The starting design is a nanobody that meets its target, the UPF0102 protein KDB20_11150 from a Microthrixaceae bacterium, through its CDR3 loop. The loop lies across target strands and reaches the end of a neighbouring helix. Every structure and binding effect here comes from computation, not measurement.

Target: MSTQRSTIGRDGETVAANWYLRAGYEIEARNWHCREGELDIVAHRIDERGVACVVVCEVKTRSSARFGSAAEAVTRSKQYKIRAATVRYLAQRDGGPCSIRFDVAVVDRSPHGYGVRVIEGAF

Starting nanobody: QVKLEESGGGLVQAGGSLRLSCAASERLSSSAAMAWFRQAPGAEREFVAVIRLSGGSTYYADSVKGRFTISRDNAKVTVYLQMNNLKREDTAVYFCAVRLVRFRGNHEGLFAYWGQGTQVTVSS

Computed backbone of the complex, before any changes:
Amino acid sequence: MSTQRSTIGRDGETVAANWYLRAGYEIEARNWHCREGELDIVAHRIDERGVACVVVCEVKTRSSARFGSAAEAVTRSKQYKIRAATVRYLAQRDGGPCSIRFDVAVVDRSPHGYGVRVIEGAF
Amino acid sequence: QVKLEESGGGLVQAGGSLRLSCAASERLSSSAAMAWFRQAPGAEREFVAVIRLSGGSTYYADSVKGRFTISRDNAKVTVYLQMNNLKREDTAVYFCAVRLVRFRGNHEGLFAYWGQGTQVTVSS
Repeated sequence: MSTQRSTIGRDGETVAANWYLRAGYEIEARNWHCREGELDIVAHRIDERGVACVVVCEVKTRSSARFGSAAEAVTRSKQYKIRAATVRYLAQRDGGPCSIRFDVAVVDRSPHGYGVRVIEGAF
Repeated sequence: QVKLEESGGGLVQAGGSLRLSCAASERLSSSAAMAWFRQAPGAEREFVAVIRLSGGSTYYADSVKGRFTISRDNAKVTVYLQMNNLKREDTAVYFCAVRLVRFRGNHEGLFAYWGQGTQVTVSS
């Protein structure tokens, strides 16, 4: 029996996760959900003082020729759900003091592969 | 990036036993935990057991309590799942996984690294 793992360049979340890894983050969770909502990627890094910066990243994969802030926006309803789910996530996380940042990763899927742009602190 | 390699799966008669092993490619921090999940054909992946690498505390899904035992070696590199009194319902692909941060809960999304899986088949 063979197990195929084809994650490179074909999965928008994996592309976004790799961006965080290259930027010096660790990925701690993916596709976590609770009653309030879902979190696509949770990553963290530790600053020089030993304090974690925890990033919750919503991934938007696009194959449209249309670009711009409207295509990149997360609706206020979705923002609320992400924030509510993050409260539940942090209540169960025993990682010590942390700051929280909400990002959006825009992943462009094309015949030539994947591109990614991360909007830090998007909301 | 941690790589995980499972072994020990196979075909076994109902009531029999198997032991699964999972080797991590590198030492993990004391905050980490290693777990087993399983996925039967057509089903969602489900939690089976977890062991914290610091202190060795364990937790089991209700469906396997008393029949399965998770353990680790002293080097925190290999985790085992001893499966006794196997039932047909235990037939699944078994996956090893790692959680990097202490967390109350065993949602599969908390596990950043996964093995390829090993098949366990329980026949009558």

Residues are numbered sequentially along each chain, without an antibody numbering scheme. The binder's Leu100 and Val101 lie against the target's Glu26 and Glu28, while its His107 and Leu110 meet Trp32. Backbone hydrogen bonds join binder Arg102, Arg104 and Gly109 to target Asp94, Gln92 and Arg30, respectively.

Each mutant is built on the baseline, the best design so far, and compared with it. Changes are in the binder's CDR3 unless noted.

## Asparagine at 110

Binder Leu110 packs against the target's Trp32. If p.Leu110Asn were made, would binding suffer?

Result: Yes, predicted binding suffers badly, and no reliable pose emerges. In this loop, a small polar amide is probably a poor substitute for leucine against the tryptophan ring.

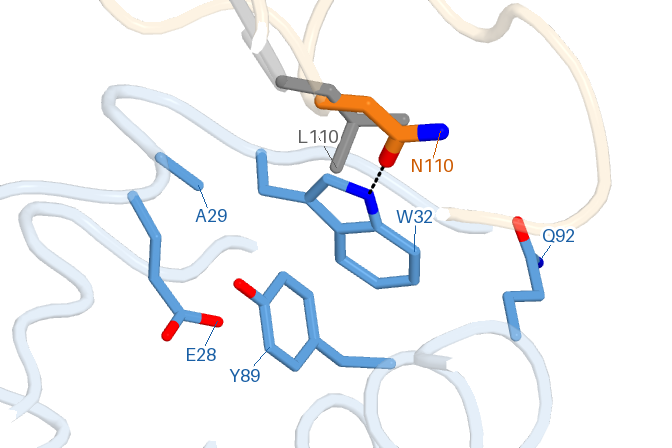
The p.Leu110Asn change near target Trp32, Tyr89 and Gln92, with the old side chain gray, the new one orange and target residues blue. These views use one predicted model apiece and draw its polar contacts as dashes; the text counts only contacts that most of the models share.

## Leucine at 103, arginine at 109

Binder Phe103 rests on target Tyr89, Gln92 and Arg93, and Gly109 bonds to Arg30's backbone. Would p.Phe103Leu with p.Gly109Arg make the binder better?

Result: Probably not; it looks much worse, with no dependable placement on the target. Losing the ring or crowding the glycine site could each be responsible.

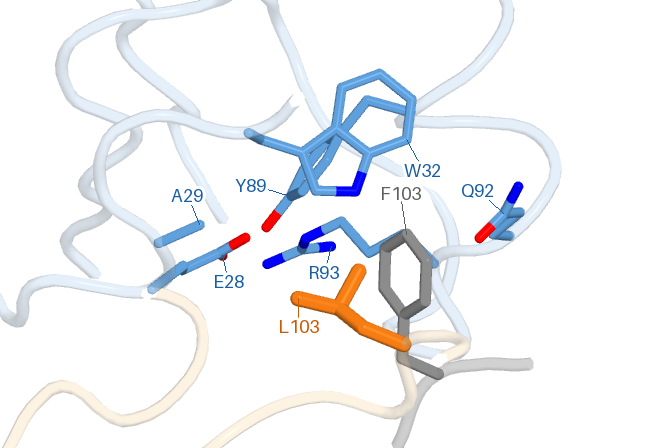
The p.Phe103Leu change with target Tyr89, Gln92 and Arg93.

## Proline at 100, leucine at 103

Suppose p.Leu100Pro and p.Phe103Leu were introduced, replacing the side chains that touch target Glu26 and the Tyr89 patch. What would happen to binding?

Result: It would probably weaken sharply, and the pose becomes uncertain. Proline may bend the loop unfavorably, but its effect cannot be separated from that of Leu103.

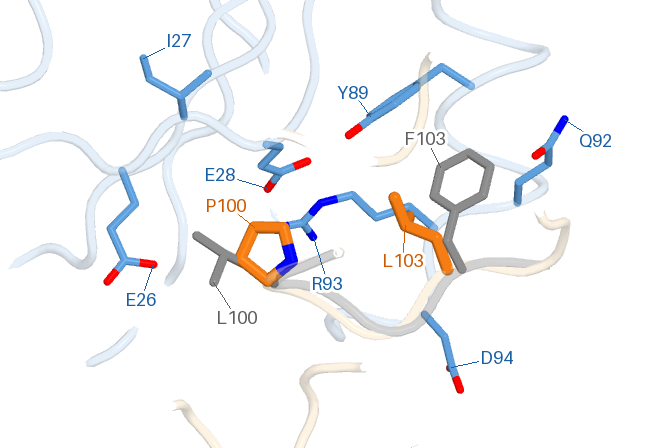
The p.Leu100Pro and p.Phe103Leu changes near target Glu26, Tyr89 and Gln92.

## Positions 102, 103 and 110

Binder Arg102 lies against target Asp94 and bonds to its backbone, Phe103 touches the Tyr89 patch, and Leu110 touches Trp32. Would binding suffer with p.Arg102Leu, p.Phe103Arg and p.Leu110Ile?

Result: Yes, a large loss is predicted, with no convincing pose. Moving a positive charge and reshaping the hydrophobic contacts together may disturb too much of the loop.

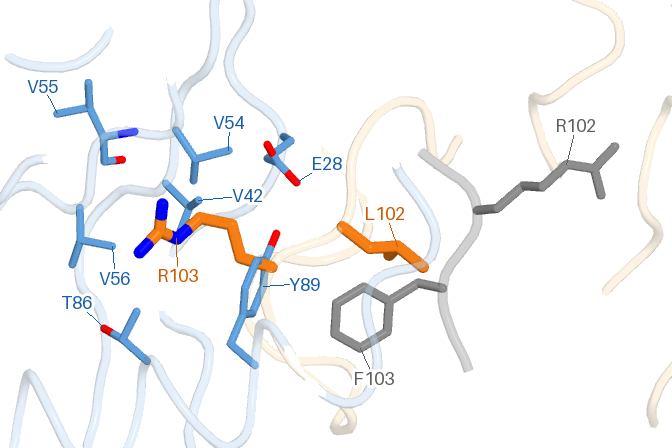
The p.Arg102Leu and p.Phe103Arg changes laid onto the baseline pose, with target residues including Glu28 and Tyr89.

## Leucine at 103, serine at 109

Would p.Phe103Leu with p.Gly109Ser improve the binder? The old residues contact the target's Tyr89 patch and Arg30 backbone, respectively.

Result: Probably not; it looks far worse and cannot be placed reliably. Every mutant with Leu103 so far has fared poorly, which casts suspicion on it, although it always has a companion change.

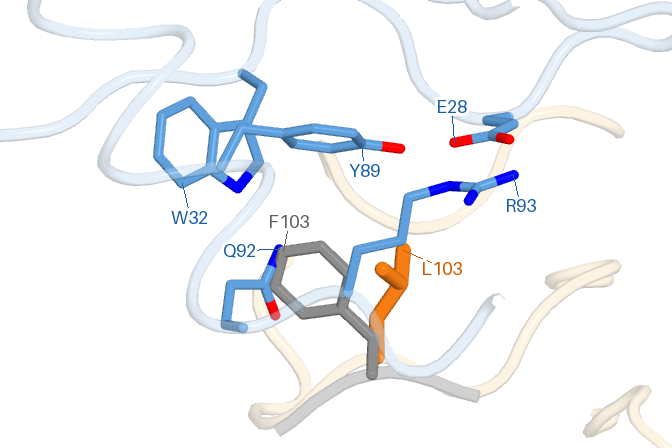
The p.Phe103Leu change among target Trp32, Tyr89, Gln92 and Arg93.

## Asparagine at 103, threonine at 105

Binder Phe103 touches target Tyr89, Gln92 and Arg93, while Gly105 has no steady contact. Suppose p.Phe103Asn and p.Gly105Thr were introduced. How would binding respond?

Result: It would likely improve, and this mutant becomes the baseline. Asn103 keeps only the Gln92 contact, and Thr105 now packs against Gln92 too. Small polar side chains may suit that glutamine, and threonine may steady the loop, but neither change can take sole credit. The aromatic ring is evidently dispensable here.

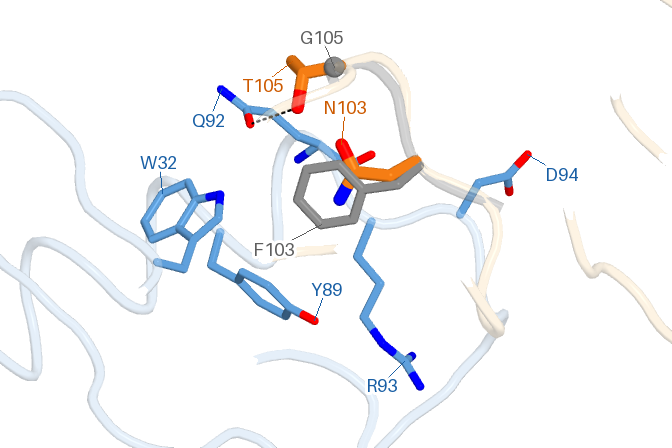
The p.Phe103Asn and p.Gly105Thr changes around target Gln92, Arg93 and Asp94.

## Alanine at 103, aspartate at 109

Binder Asn103 touches target Gln92, and Gly109 pairs with Arg30's backbone. If p.Asn103Ala and p.Gly109Asp were made, would binding suffer?

Result: Yes, the modelled binding drops steeply, leaving no trustworthy pose. Aspartate may strain a backbone shape that glycine adopts easily, though the alanine could also explain the loss.

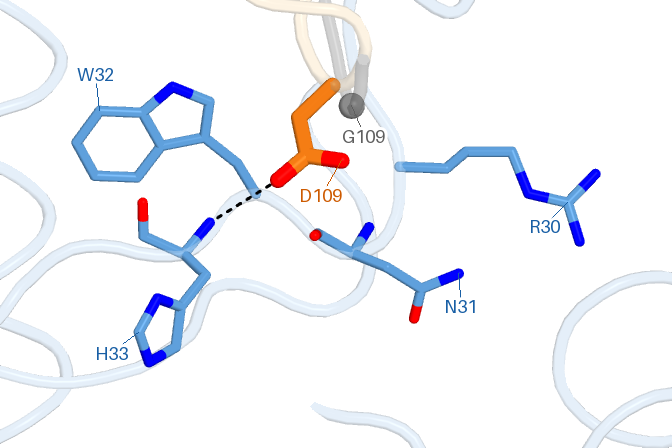
The p.Gly109Asp change beside target Arg30, Asn31, Trp32 and His33.

## Alanine at 103

Would p.Asn103Ala alone, trimming the side chain that touches target Gln92, make the binder better?

Result: Probably not; it looks much worse. Ala103 only grazes Gln92 and Asp94. Binder Leu110 picks up a contact with Gln92, but Thr105 loses its own, and His107 loses a hydrogen bond to the target's His33 backbone. In this setting, asparagine seems to help position the rest of the loop.

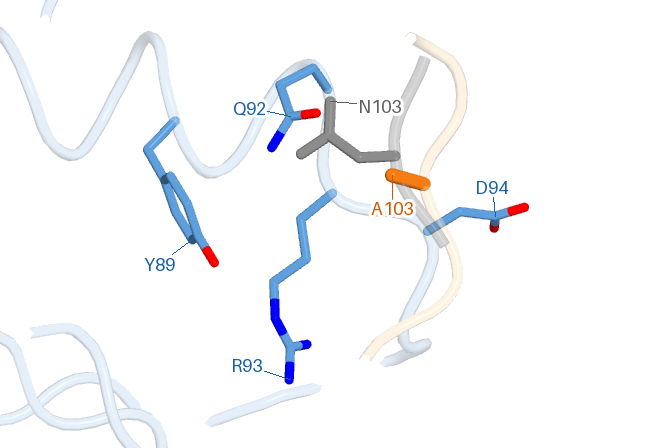
The p.Asn103Ala change near target Gln92 and Asp94.

## Threonine at 103, alanine at 110

In this baseline, Asn103 touches target Gln92, and Leu110 touches both Trp32 and Tyr89. What would p.Asn103Thr with p.Leu110Ala do to binding?

Result: It would probably weaken greatly, with no clear pose. Alanine may be too short to reach the aromatic rings, and branched threonine may fit differently from asparagine.

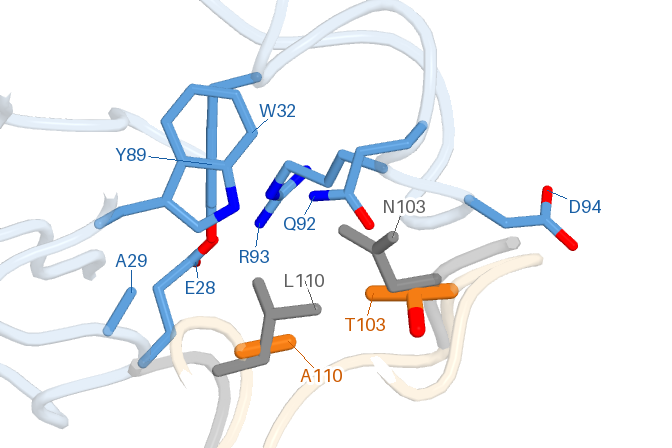
The p.Asn103Thr and p.Leu110Ala changes with target Trp32, Tyr89 and Gln92.

## Leucine at 104, serine at 109

Binder Arg104 hydrogen-bonds to the backbones of target Ala91 and Gln92, and Gly109 to that of Arg30. Would binding suffer with p.Arg104Leu and p.Gly109Ser?

Result: Yes, it is expected to suffer heavily, and the pose is unreliable. Leucine's side chain cannot donate a hydrogen bond at the helix end as arginine's can, though the serine may share the blame.

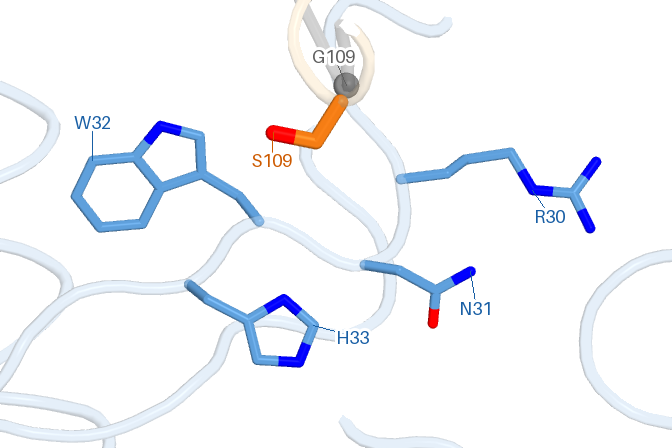
The p.Gly109Ser change next to target Arg30, Asn31 and Trp32.

## Proline at 112

Binder Ala112 sits against Ile27 and Glu28 on a target strand. Would p.Ala112Pro make the binder better?

Result: Probably, yes, and the change joins the baseline. Pro112 touches the same residues, so new partners do not explain the gain. Its ring may fit more snugly or hold the loop closer to its bound shape.

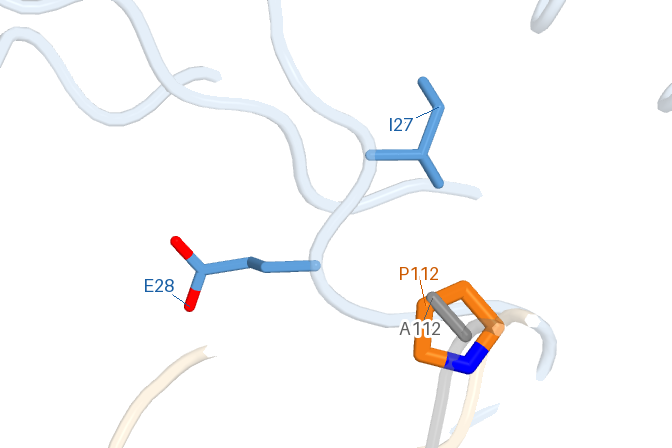
The p.Ala112Pro change against target Ile27 and Glu28.

## Asparagine at 110, with Pro112 present

Suppose p.Leu110Asn were introduced into this baseline, where Leu110 packs against target Trp32 and Tyr89. What would happen to binding?

Result: It would probably fall a long way, again without a credible pose. Asn103, Thr105 and Pro112 apparently do not compensate for losing the hydrophobic contact.

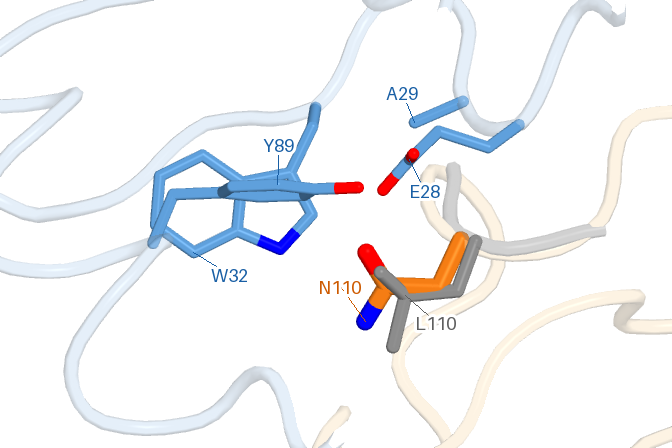
The p.Leu110Asn change laid onto the baseline pose near target Trp32 and Tyr89.

## Aspartate at 55, asparagine at 110

Binder Gly55, in CDR2, makes no lasting target contact, while Leu110 meets Trp32 and Tyr89. If p.Gly55Asp and p.Leu110Asn were made, would binding suffer?

Result: Yes, a severe loss is predicted, and the placement stays uncertain. Asn110 alone does much the same, so this says little about Asp55.

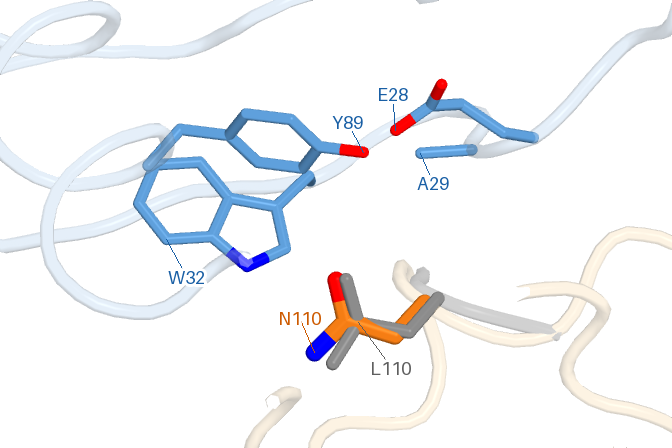
The p.Leu110Asn change from this pair, laid onto the baseline pose beside target Trp32 and Tyr89.

## Leucine at 103, lysine at 108

Binder Asn103 touches target Gln92, and Glu108 forms a salt bridge with target Arg5. Would p.Asn103Leu with p.Glu108Lys improve the binder?

Result: Probably not; it looks far worse, with no settled pose. Lysine could repel Arg5, and Leu103 is again a suspect.

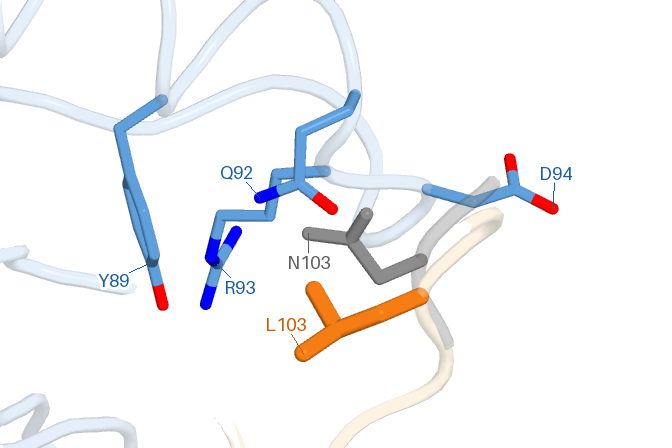
The p.Asn103Leu change near target Tyr89, Gln92 and Asp94.

## Glutamate at 102

Binder Arg102 lies against target Asp94, and their backbones share a hydrogen bond. Suppose p.Arg102Glu were introduced. What would happen to binding?

Result: It would probably weaken drastically, and no firm pose is found. Glutamate could in principle keep the backbone bond, so repulsion from Asp94 is a plausible cause.

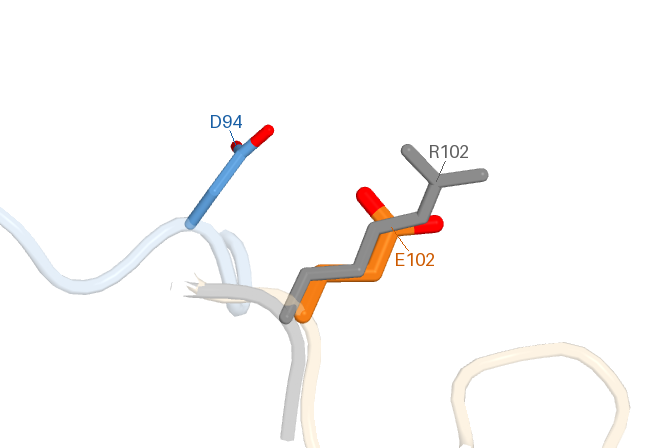
The p.Arg102Glu change laid onto the baseline pose beside target Asp94.

## Positions 33, 103 and 110

Binder Ala33, in CDR1, has no steady target contact; Asn103 touches Gln92, and Leu110 touches Trp32 and Tyr89. If p.Ala33Ser, p.Asn103Ala and p.Leu110Asn were made, would binding suffer?

Result: No, predicted binding actually improves greatly, and all three changes enter the baseline. Asn110 hydrogen-bonds to target Trp32 and Gln92, while Ala103 only brushes Gln92 and Asp94. Binder Arg104 gains packing against Gln92 and Asp94 and a bond to Arg93's backbone, although His107 gives up a hydrogen bond to His33. Ser33 makes no steady contact.

Ala103 and Asn110 each fared badly as single changes on earlier baselines. Perhaps the smaller residue at 103 lets Asn110 reach its polar partners, but an indirect role for Ser33 cannot be excluded.

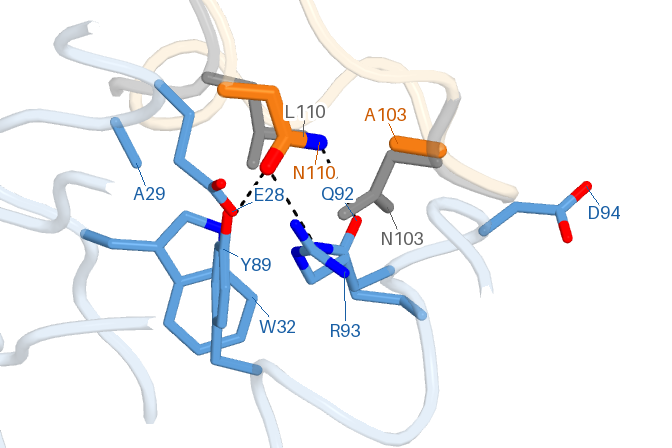
The p.Asn103Ala and p.Leu110Asn changes among target Trp32, Tyr89, Gln92 and Asp94.

## Tyrosine at 100, histidine at 105

Binder Leu100 rests on target Glu26, and Thr105 packs against and hydrogen-bonds to Gln92. Would p.Leu100Tyr with p.Thr105His make the binder better?

Result: Probably not; it looks much worse. Tyr100 touches Glu28 instead, and His105 has no steady contact. Binder Arg104 loses its bond to Arg93's backbone and its packing and salt bridge with Asp94. Either larger ring may be displacing the loop.

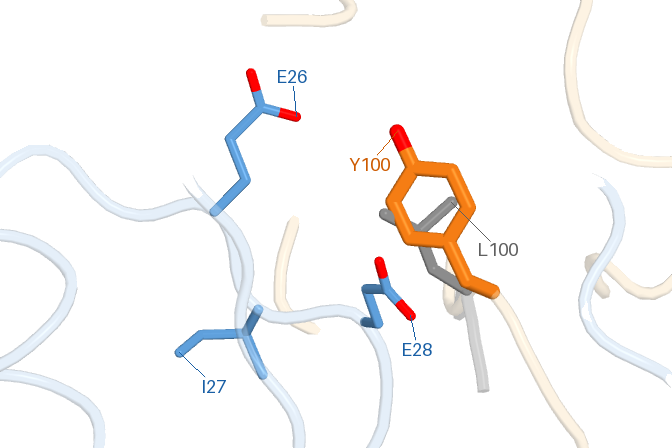
The p.Leu100Tyr change near target Glu26, Ile27 and Glu28, with the old binder laid onto the new pose.

## What this target wants

The best design carries p.Ala33Ser, p.Phe103Ala, p.Gly105Thr, p.Leu110Asn and p.Ala112Pro. It is predicted to bind far better than the start, with a confidently modelled interface.

Final nanobody: QVKLEESGGGLVQAGGSLRLSCAASERLSSSASMAWFRQAPGAEREFVAVIRLSGGSTYYADSVKGRFTISRDNAKVTVYLQMNNLKREDTAVYFCAVRLVRARTNHEGNFPYWGQGTQVTVSS

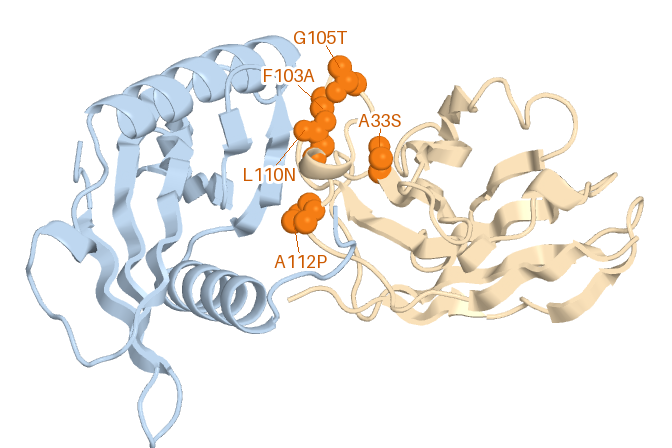
The final complex, with the target pale blue, the binder pale orange and side chains that differ from the start as orange spheres.

The predictions favor a CDR3 that grips both the target's strands and its helix end. Along the strands, binder Leu100, Val101 and Pro112 supply nonpolar packing against Glu26, Ile27 and Glu28. Gly109 pairs with Arg30's backbone, and His107 meets Trp32 and His33. At the helix end, the favored side chains are polar: arginines at 102 and 104 beside Asp94, threonine at 105 on Gln92, and asparagine at 110 bridging Gln92 and Trp32.

Positions 103 and 110 are best chosen together. The predictions favor Ala103 with Asn110, seen only alongside Ser33, and disfavor either change alone. They also argue against a negative charge at 102. Leucine at 103, replacements for Gly109, charge reversal at 108 and rings at 100 or 105 all merit caution, though each was tried only with other changes.